User: The target is acyl-CoA-binding protein from Glomeraceae.

Target sequence: MTDINRSAEFDAAAKEFEEVVKNHNPSDEDKLEGYALFKQGSFGDNTKPEPGFFARTDKAKWNAYNTKKGITPEDAQKQYVDFVAKMKEKYGS

Starting antibody Fv, numbered sequentially along each chain: VH: QVQLVQSGAEVKKPGASVKVSCKASGYPFIFSRINWMRQAPGQGLEWMGWIDILTRITTYADKFQGRVTFTLDTSISTAYMELSRLRSDDTAVYYCARAHDMETGYVIDYWGQGTLVTVSS VL: DVVMTQSPLSLPVTLGQPASISCRSSQSVLDSDGDNALHWYLQKPGQSPQLLIYLASNRFSGVPDRFSGSGSGTDFTLKISRVEAEDVGVYYCMQDFQHPYTFGQGTKLEIK

Folding the sequences together gives this model.
């Protein structure tokens, strides 16, 4: 689980998404989608149990990450790269 | 190189407020959390809470609830901790620390250099 | 709150000898994934804390292999196989199993 290879394109996209968030403050939905693809690409399937009632932050992130189960880490990395390109276009370049 | 650089030392009177900054560099700021801890002179470490950078959701230790506020300026990769209605027993070194989003969850790994806040009458 | 109790609080050690620090939590910090939410930090004189061991047994990047962590549930141990001068400082265990996160009282390691 600790040895999933991260492509150079994936790492570059993460830096680019950081700039989108800094400069444009995207919707919560877009931020959570970026988070979910980043986690799936970095670590594969979500193996954590659903957070308890009082863990609101963890629940939204957990839910988003959980929707990516079954996507291979390699495919999730490619989807993240494509997602970030779309975010740059949507929020302005 | 992960780096957290905090604002300089402060001297305050009881009843005042203090705001400590923590500027992050060398890593993807948005997918992390910033934790705040303090250490009174000659004492151990005490956790104050964290802020999630992506969602802006905060958690405060009950002891500080109602007196502490965590905020962000993501345009300059900076987190802030503001503590109000200061008392002499708030004299401490205040630390920010990154919690890195690892496979196993968030782990507090890199710490700022610390900011001494002295509260005296 | 989860109370973290370290022993000893003061640990004088001869250079090159092993050292062992105990940390006990007032309740289990073993999560549902089988991970112990227990971490070890070193605060060298005049410095900020630095992470040594996370999740009871994993060495953080750059930490020498003379440091090791073990234990599960409520009883944890940090070991230094051969103490060096640079190991001087205060060692803290910390749990992040539940809020508030809590630290042990610290163990001051010094060369005798």

Expert: The structures and binding effects are computed rather than measured, so they may be mistaken.

User: Does heavy-chain P28L improve complementarity with the target?

Expert: Yes, predicted binding improves greatly. The proline, in CDR-H1, only grazes target E18, whereas leucine lies against target A14, K15 and F38. The longer nonpolar side chain probably covers a helical patch that proline cannot reach. This design becomes the incumbent, the best so far and the base for further mutation.

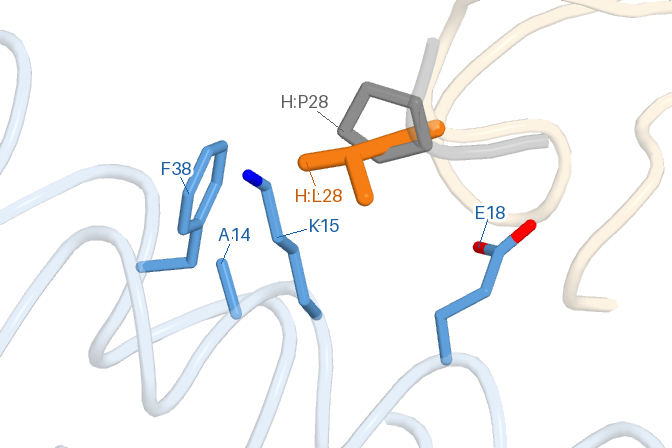
Heavy-chain P28L, with the old side chain gray, the new one orange, and target A14, K15, E18 and F38 blue. Each close-up shows one of several predicted models, with close polar atoms joined by dashes; the text counts only contacts that most of the models share.

User: Indicate whether heavy-chain D52E raises, lowers or preserves binding.

Expert: It lowers predicted binding sharply. In CDR-H2, aspartate rests against target T57 and forms a salt bridge with target K61. Glutamate keeps that bridge but leaves T57 and brings its negative charge near target D58, so the extra length may introduce repulsion. Light-chain D31 also loses its bridge to target K48. The incumbent stays.

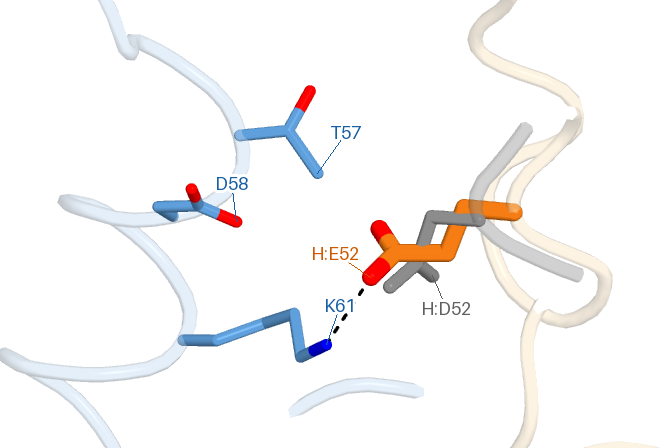
Heavy-chain D52E with target T57, D58 and K61.

User: Would heavy-chain I30Y disrupt binding?

Expert: Yes, binding is predicted to weaken. This CDR-H1 isoleucine nestles against target F17, E18 and V21, with a backbone hydrogen bond to E18. Tyrosine retains only F17 and V21. Despite some new contacts elsewhere, heavy-chain F31 loses target F17 and heavy-chain S77 loses its hydrogen bond to target K22, suggesting that the bulky ring shifts the fit. Isoleucine is kept.

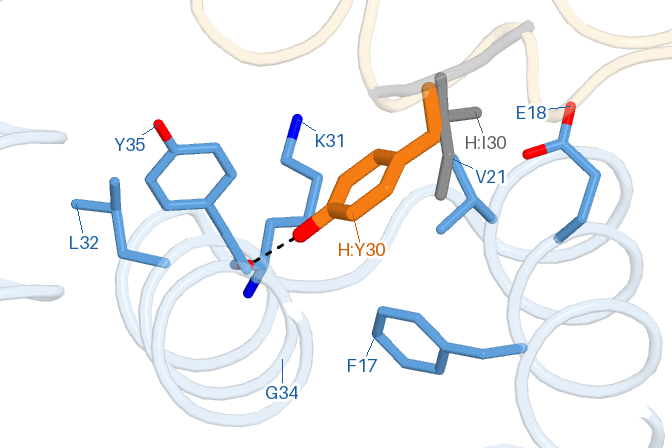
Heavy-chain I30Y among target residues including F17, E18, V21 and Y35.

User: Hypothetically, would heavy-chain T104Y make binding worse or better?

Expert: Neither, according to the prediction. This CDR-H3 position hydrogen-bonds to target K48 through the backbone, which works with either side chain. Tyrosine adds a backbone bond to target R56, while the salt bridge from light-chain D31 to target K48 disappears. The incumbent is unchanged.

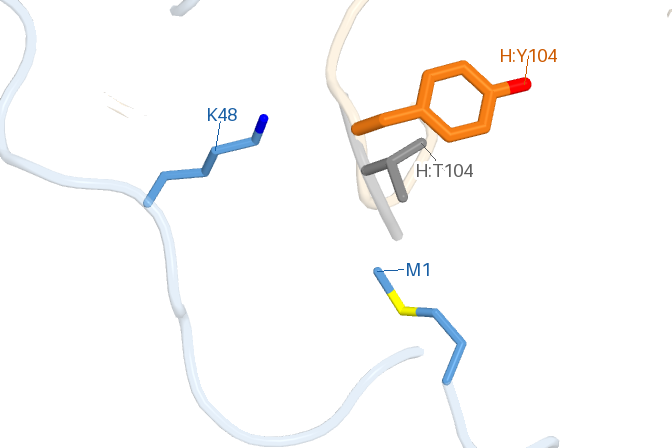
Heavy-chain T104Y with target M1 and K48.

User: Tell me whether heavy-chain T55P + light-chain S32V affects binding.

Expert: It seems to: modelled binding weakens greatly. In CDR-H2, threonine sits against target T57 and K61, while proline merely brushes target D58 and A60. In CDR-L1, valine loses serine's faint contact with target P49. Heavy-chain L54 gains contacts, but its backbone hydrogen bond to target K31 goes, as does the one from heavy-chain I30 to target E18. Proline may distort its loop, though this pair cannot assign the blame. Neither mutation is kept.

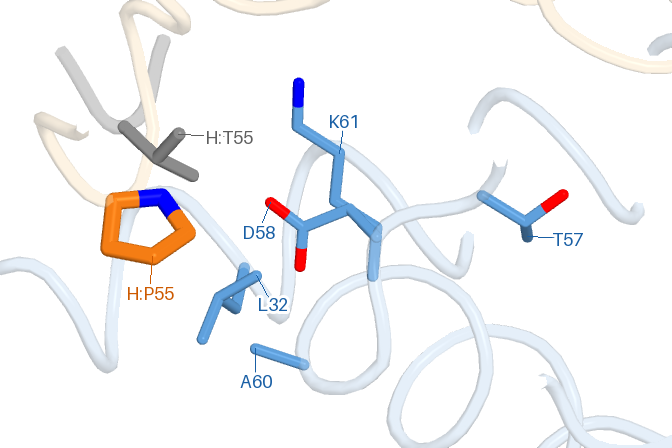
Heavy-chain T55P with target L32, T57, D58, A60 and K61.

User: Does heavy-chain E103T + light-chain D31K improve the fit at the interface?

Expert: No, predicted binding is about the same. Heavy-chain E103, in CDR-H3, hydrogen-bonds to the backbone of target T2 and leans on target F43, while light-chain D31, in CDR-L1, pairs with target K48. Neither replacement holds a lasting contact, so those interactions appear dispensable, perhaps because other light-chain acids also engage K48. The incumbent stands.

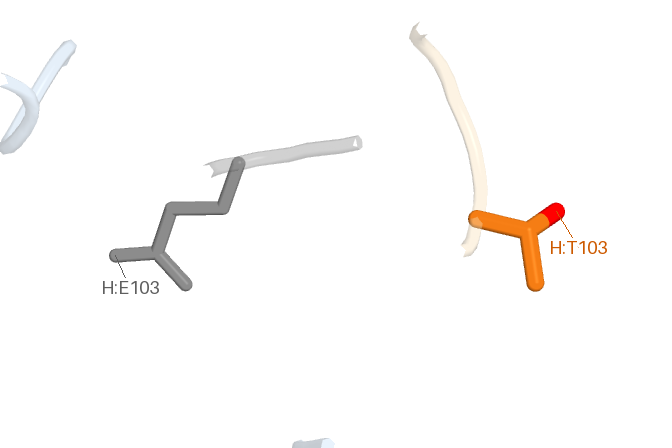
Heavy-chain E103T, with the old binder laid onto the new pose and no target residue near enough to draw.

User: Does light-chain S32L raise, lower or preserve binding?

Expert: It preserves predicted binding. Leucine settles against target P49, which the CDR-L1 serine only skims. A little extra contact with this target loop apparently adds little, and the mutation is not carried forward.

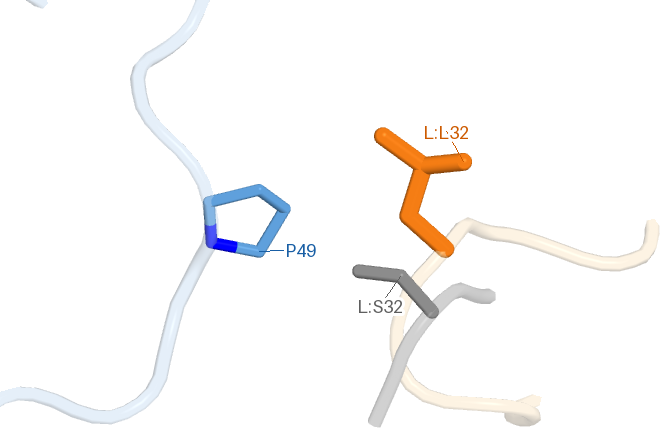
Light-chain S32L with target P49.

User: Would heavy-chain Y27N + I30H disrupt binding?

Expert: Yes, severely, in the prediction. Both sit in CDR-H1, where position 27 has only glancing contact before and after. Histidine at 30 loses target F17 and the backbone hydrogen bond to target E18. Heavy-chain L28, F31 and S77 also lose contact with target A14, F17 and K22, respectively. As with tyrosine, a ring with polar atoms may suit position 30 poorly, but the two mutations are not separated here. The incumbent remains.

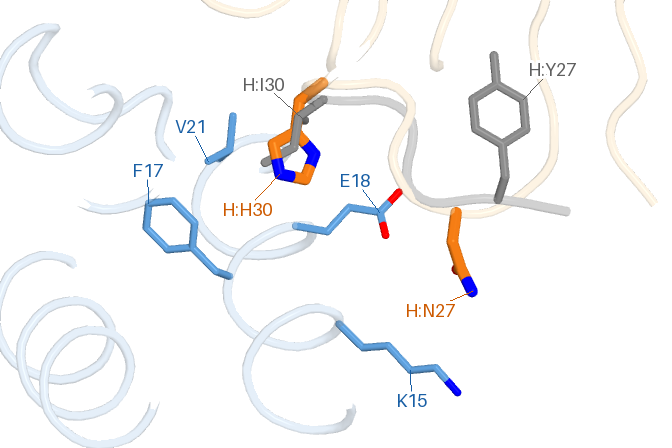
Heavy-chain Y27N + I30H with target K15, F17, E18 and V21.

User: Would heavy-chain T55L + light-chain D31E make this a worse or a better binder?

Expert: Better, as modelled. The CDR-H2 leucine keeps threonine's contact with target K61 and trades target T57 for L32, plausibly a better nonpolar match. The light-chain glutamate preserves the salt bridge to target K48. Heavy-chain R56 and T74 gain contact with target N25 and K22, respectively, although that arginine also nears the positive target K31. The gain belongs to the pair, and both mutations enter the incumbent.

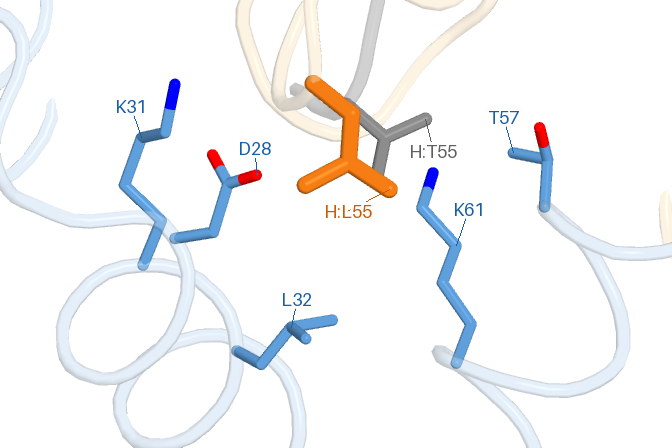
Heavy-chain T55L with target D28, K31, L32, T57 and K61.

User: Tell me whether light-chain D33I affects binding.

Expert: It doesn't appear to in the prediction. The CDR-L1 aspartate forms a salt bridge with target K48 and touches target P49. Isoleucine gives up the bridge but lies against both residues, which may compensate. The incumbent keeps aspartate.

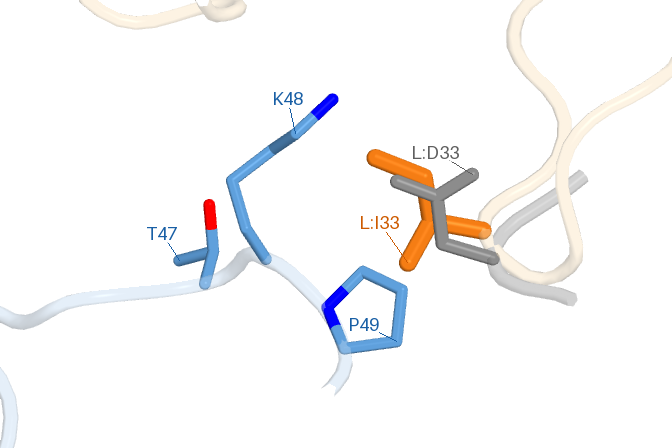
Light-chain D33I with target T47, K48 and P49.

User: Does heavy-chain F29L + M102Q improve complementarity?

Expert: No, computed binding is essentially unchanged. Position 29 in CDR-H1 keeps its backbone hydrogen bond to target E18, and position 102 in CDR-H3 keeps its own to target K39. Such bonds need no particular side chain, which probably explains the tolerance. Neither mutation is adopted.

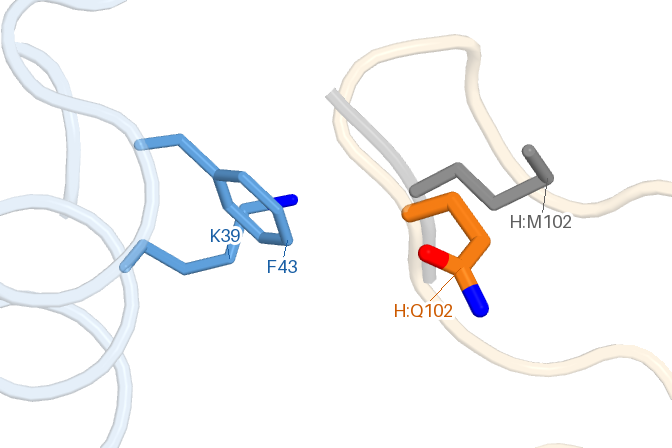
Heavy-chain M102Q with target K39 and F43.

User: Indicate whether heavy-chain L54Q + light-chain E31Q raises, lowers or preserves binding.

Expert: It lowers predicted binding greatly. In CDR-H2, glutamine holds on to target K31 but loses leucine's contact with target Y35. The light-chain glutamine loses the salt bridge to target K48. Heavy-chain L28 also parts from target F38, and heavy-chain I30 and F31 from target F17. Since an earlier design tolerates losing that light-chain acid, a disturbed hydrophobic cluster is the likelier cause, though L54Q is not tested alone. The incumbent holds.

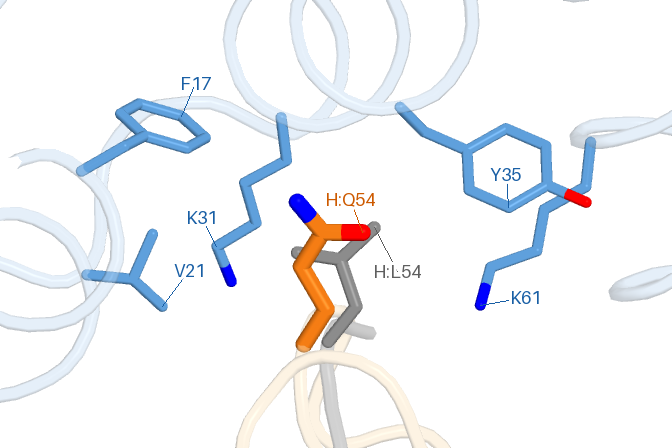
Heavy-chain L54Q with target F17, V21, K31, Y35 and K61.

User: Would heavy-chain T58A disrupt binding?

Expert: No, it enhances predicted binding. Neither threonine nor alanine at this CDR-H2 position touches the target consistently, so the contacts do not explain the gain. The mutation joins the incumbent.

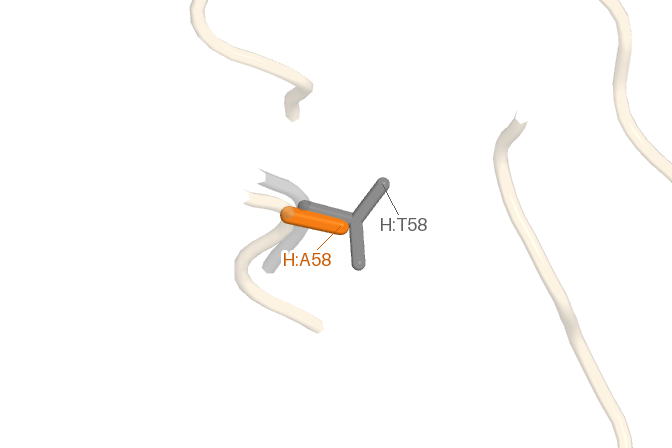
Heavy-chain T58A, with no target residue near enough to draw.

User: Hypothetically, would heavy-chain T104A make binding worse or better?

Expert: Neither is expected. The backbone hydrogen bond to target K48 survives with alanine, as it does with tyrosine, suggesting that side-chain size matters little at this CDR-H3 position. Threonine stays.

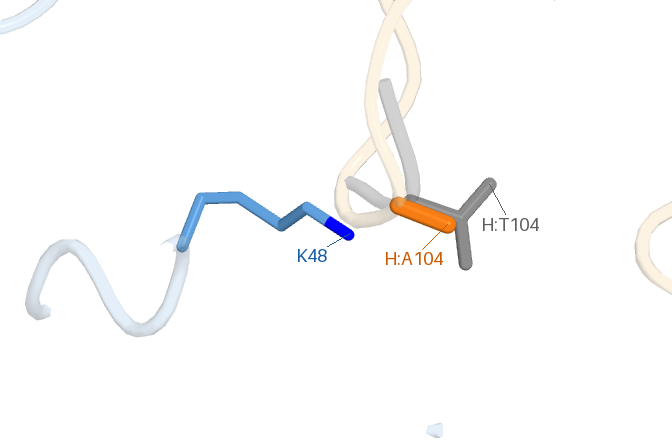
Heavy-chain T104A with target K48.

User: Tell me whether heavy-chain D101K affects binding.

Expert: It seems to: predicted binding weakens. The CDR-H3 aspartate hydrogen-bonds to target Y35 and forms a salt bridge with target K39. Lysine still touches K39 but loses both bonds and sets one positive charge beside another, which probably accounts for the decline. The incumbent retains aspartate.

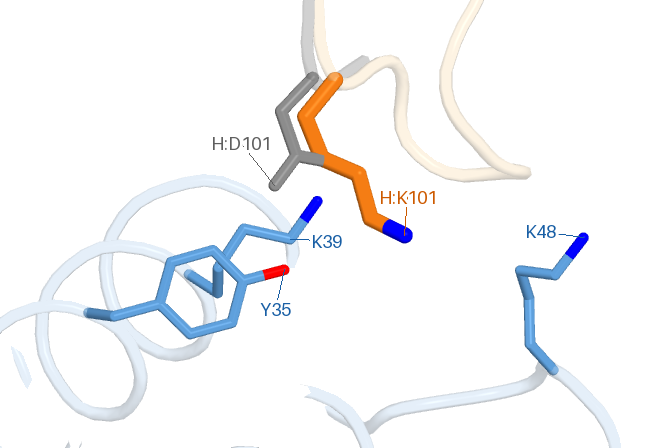
Heavy-chain D101K with target Y35, K39 and K48.

User: Which design comes out best overall?

Expert: The one carrying heavy-chain P28L + T55L + T58A and light-chain D31E, which is predicted to bind far better than the start, with a confidently modelled interface.

Its sequence: VH: QVQLVQSGAEVKKPGASVKVSCKASGYLFIFSRINWMRQAPGQGLEWMGWIDILLRIATYADKFQGRVTFTLDTSISTAYMELSRLRSDDTAVYYCARAHDMETGYVIDYWGQGTLVTVSS VL: DVVMTQSPLSLPVTLGQPASISCRSSQSVLESDGDNALHWYLQKPGQSPQLLIYLASNRFSGVPDRFSGSGSGTDFTLKISRVEAEDVGVYYCMQDFQHPYTFGQGTKLEIK

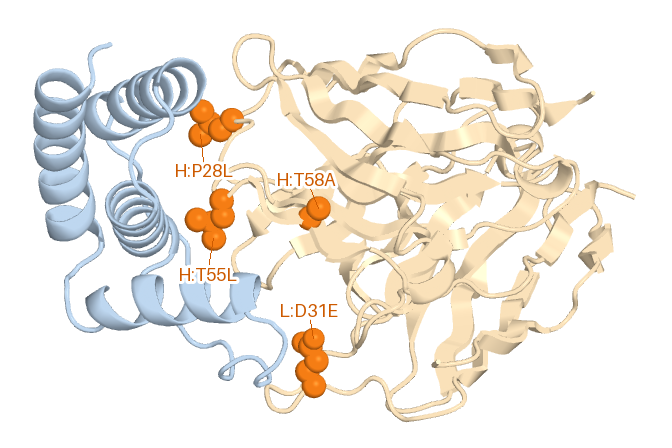
The whole final complex, with the target pale blue, the binder pale orange and the side chains that differ from the start as orange spheres.

User: What does this target want from a binder?

Expert: The predictions favor nonpolar heavy-chain side chains against its helices: leucine at 28 for target A14 and F38, isoleucine at 30 for target F17 and V21, and phenylalanine at 31 and leucine at 54 around target Y35. They also favor heavy-chain L55, judged only together with light-chain E31, and heavy-chain A58, for reasons that are unclear.

Short acidic side chains at heavy-chain 52 and 101 suit target K61 and K39. Light-chain acids surround target K48, though the one at 31 or 33 appears individually expendable. Heavy-chain 29, 102 and 104 contribute backbone bonds and tolerate the replacements tried.

On the heavy chain, the predictions argue against tyrosine at 30, a longer acid at 52 and a positive charge at 101. Histidine at 30, glutamine at 54 and proline at 55 also look risky, though that evidence comes only from paired mutations.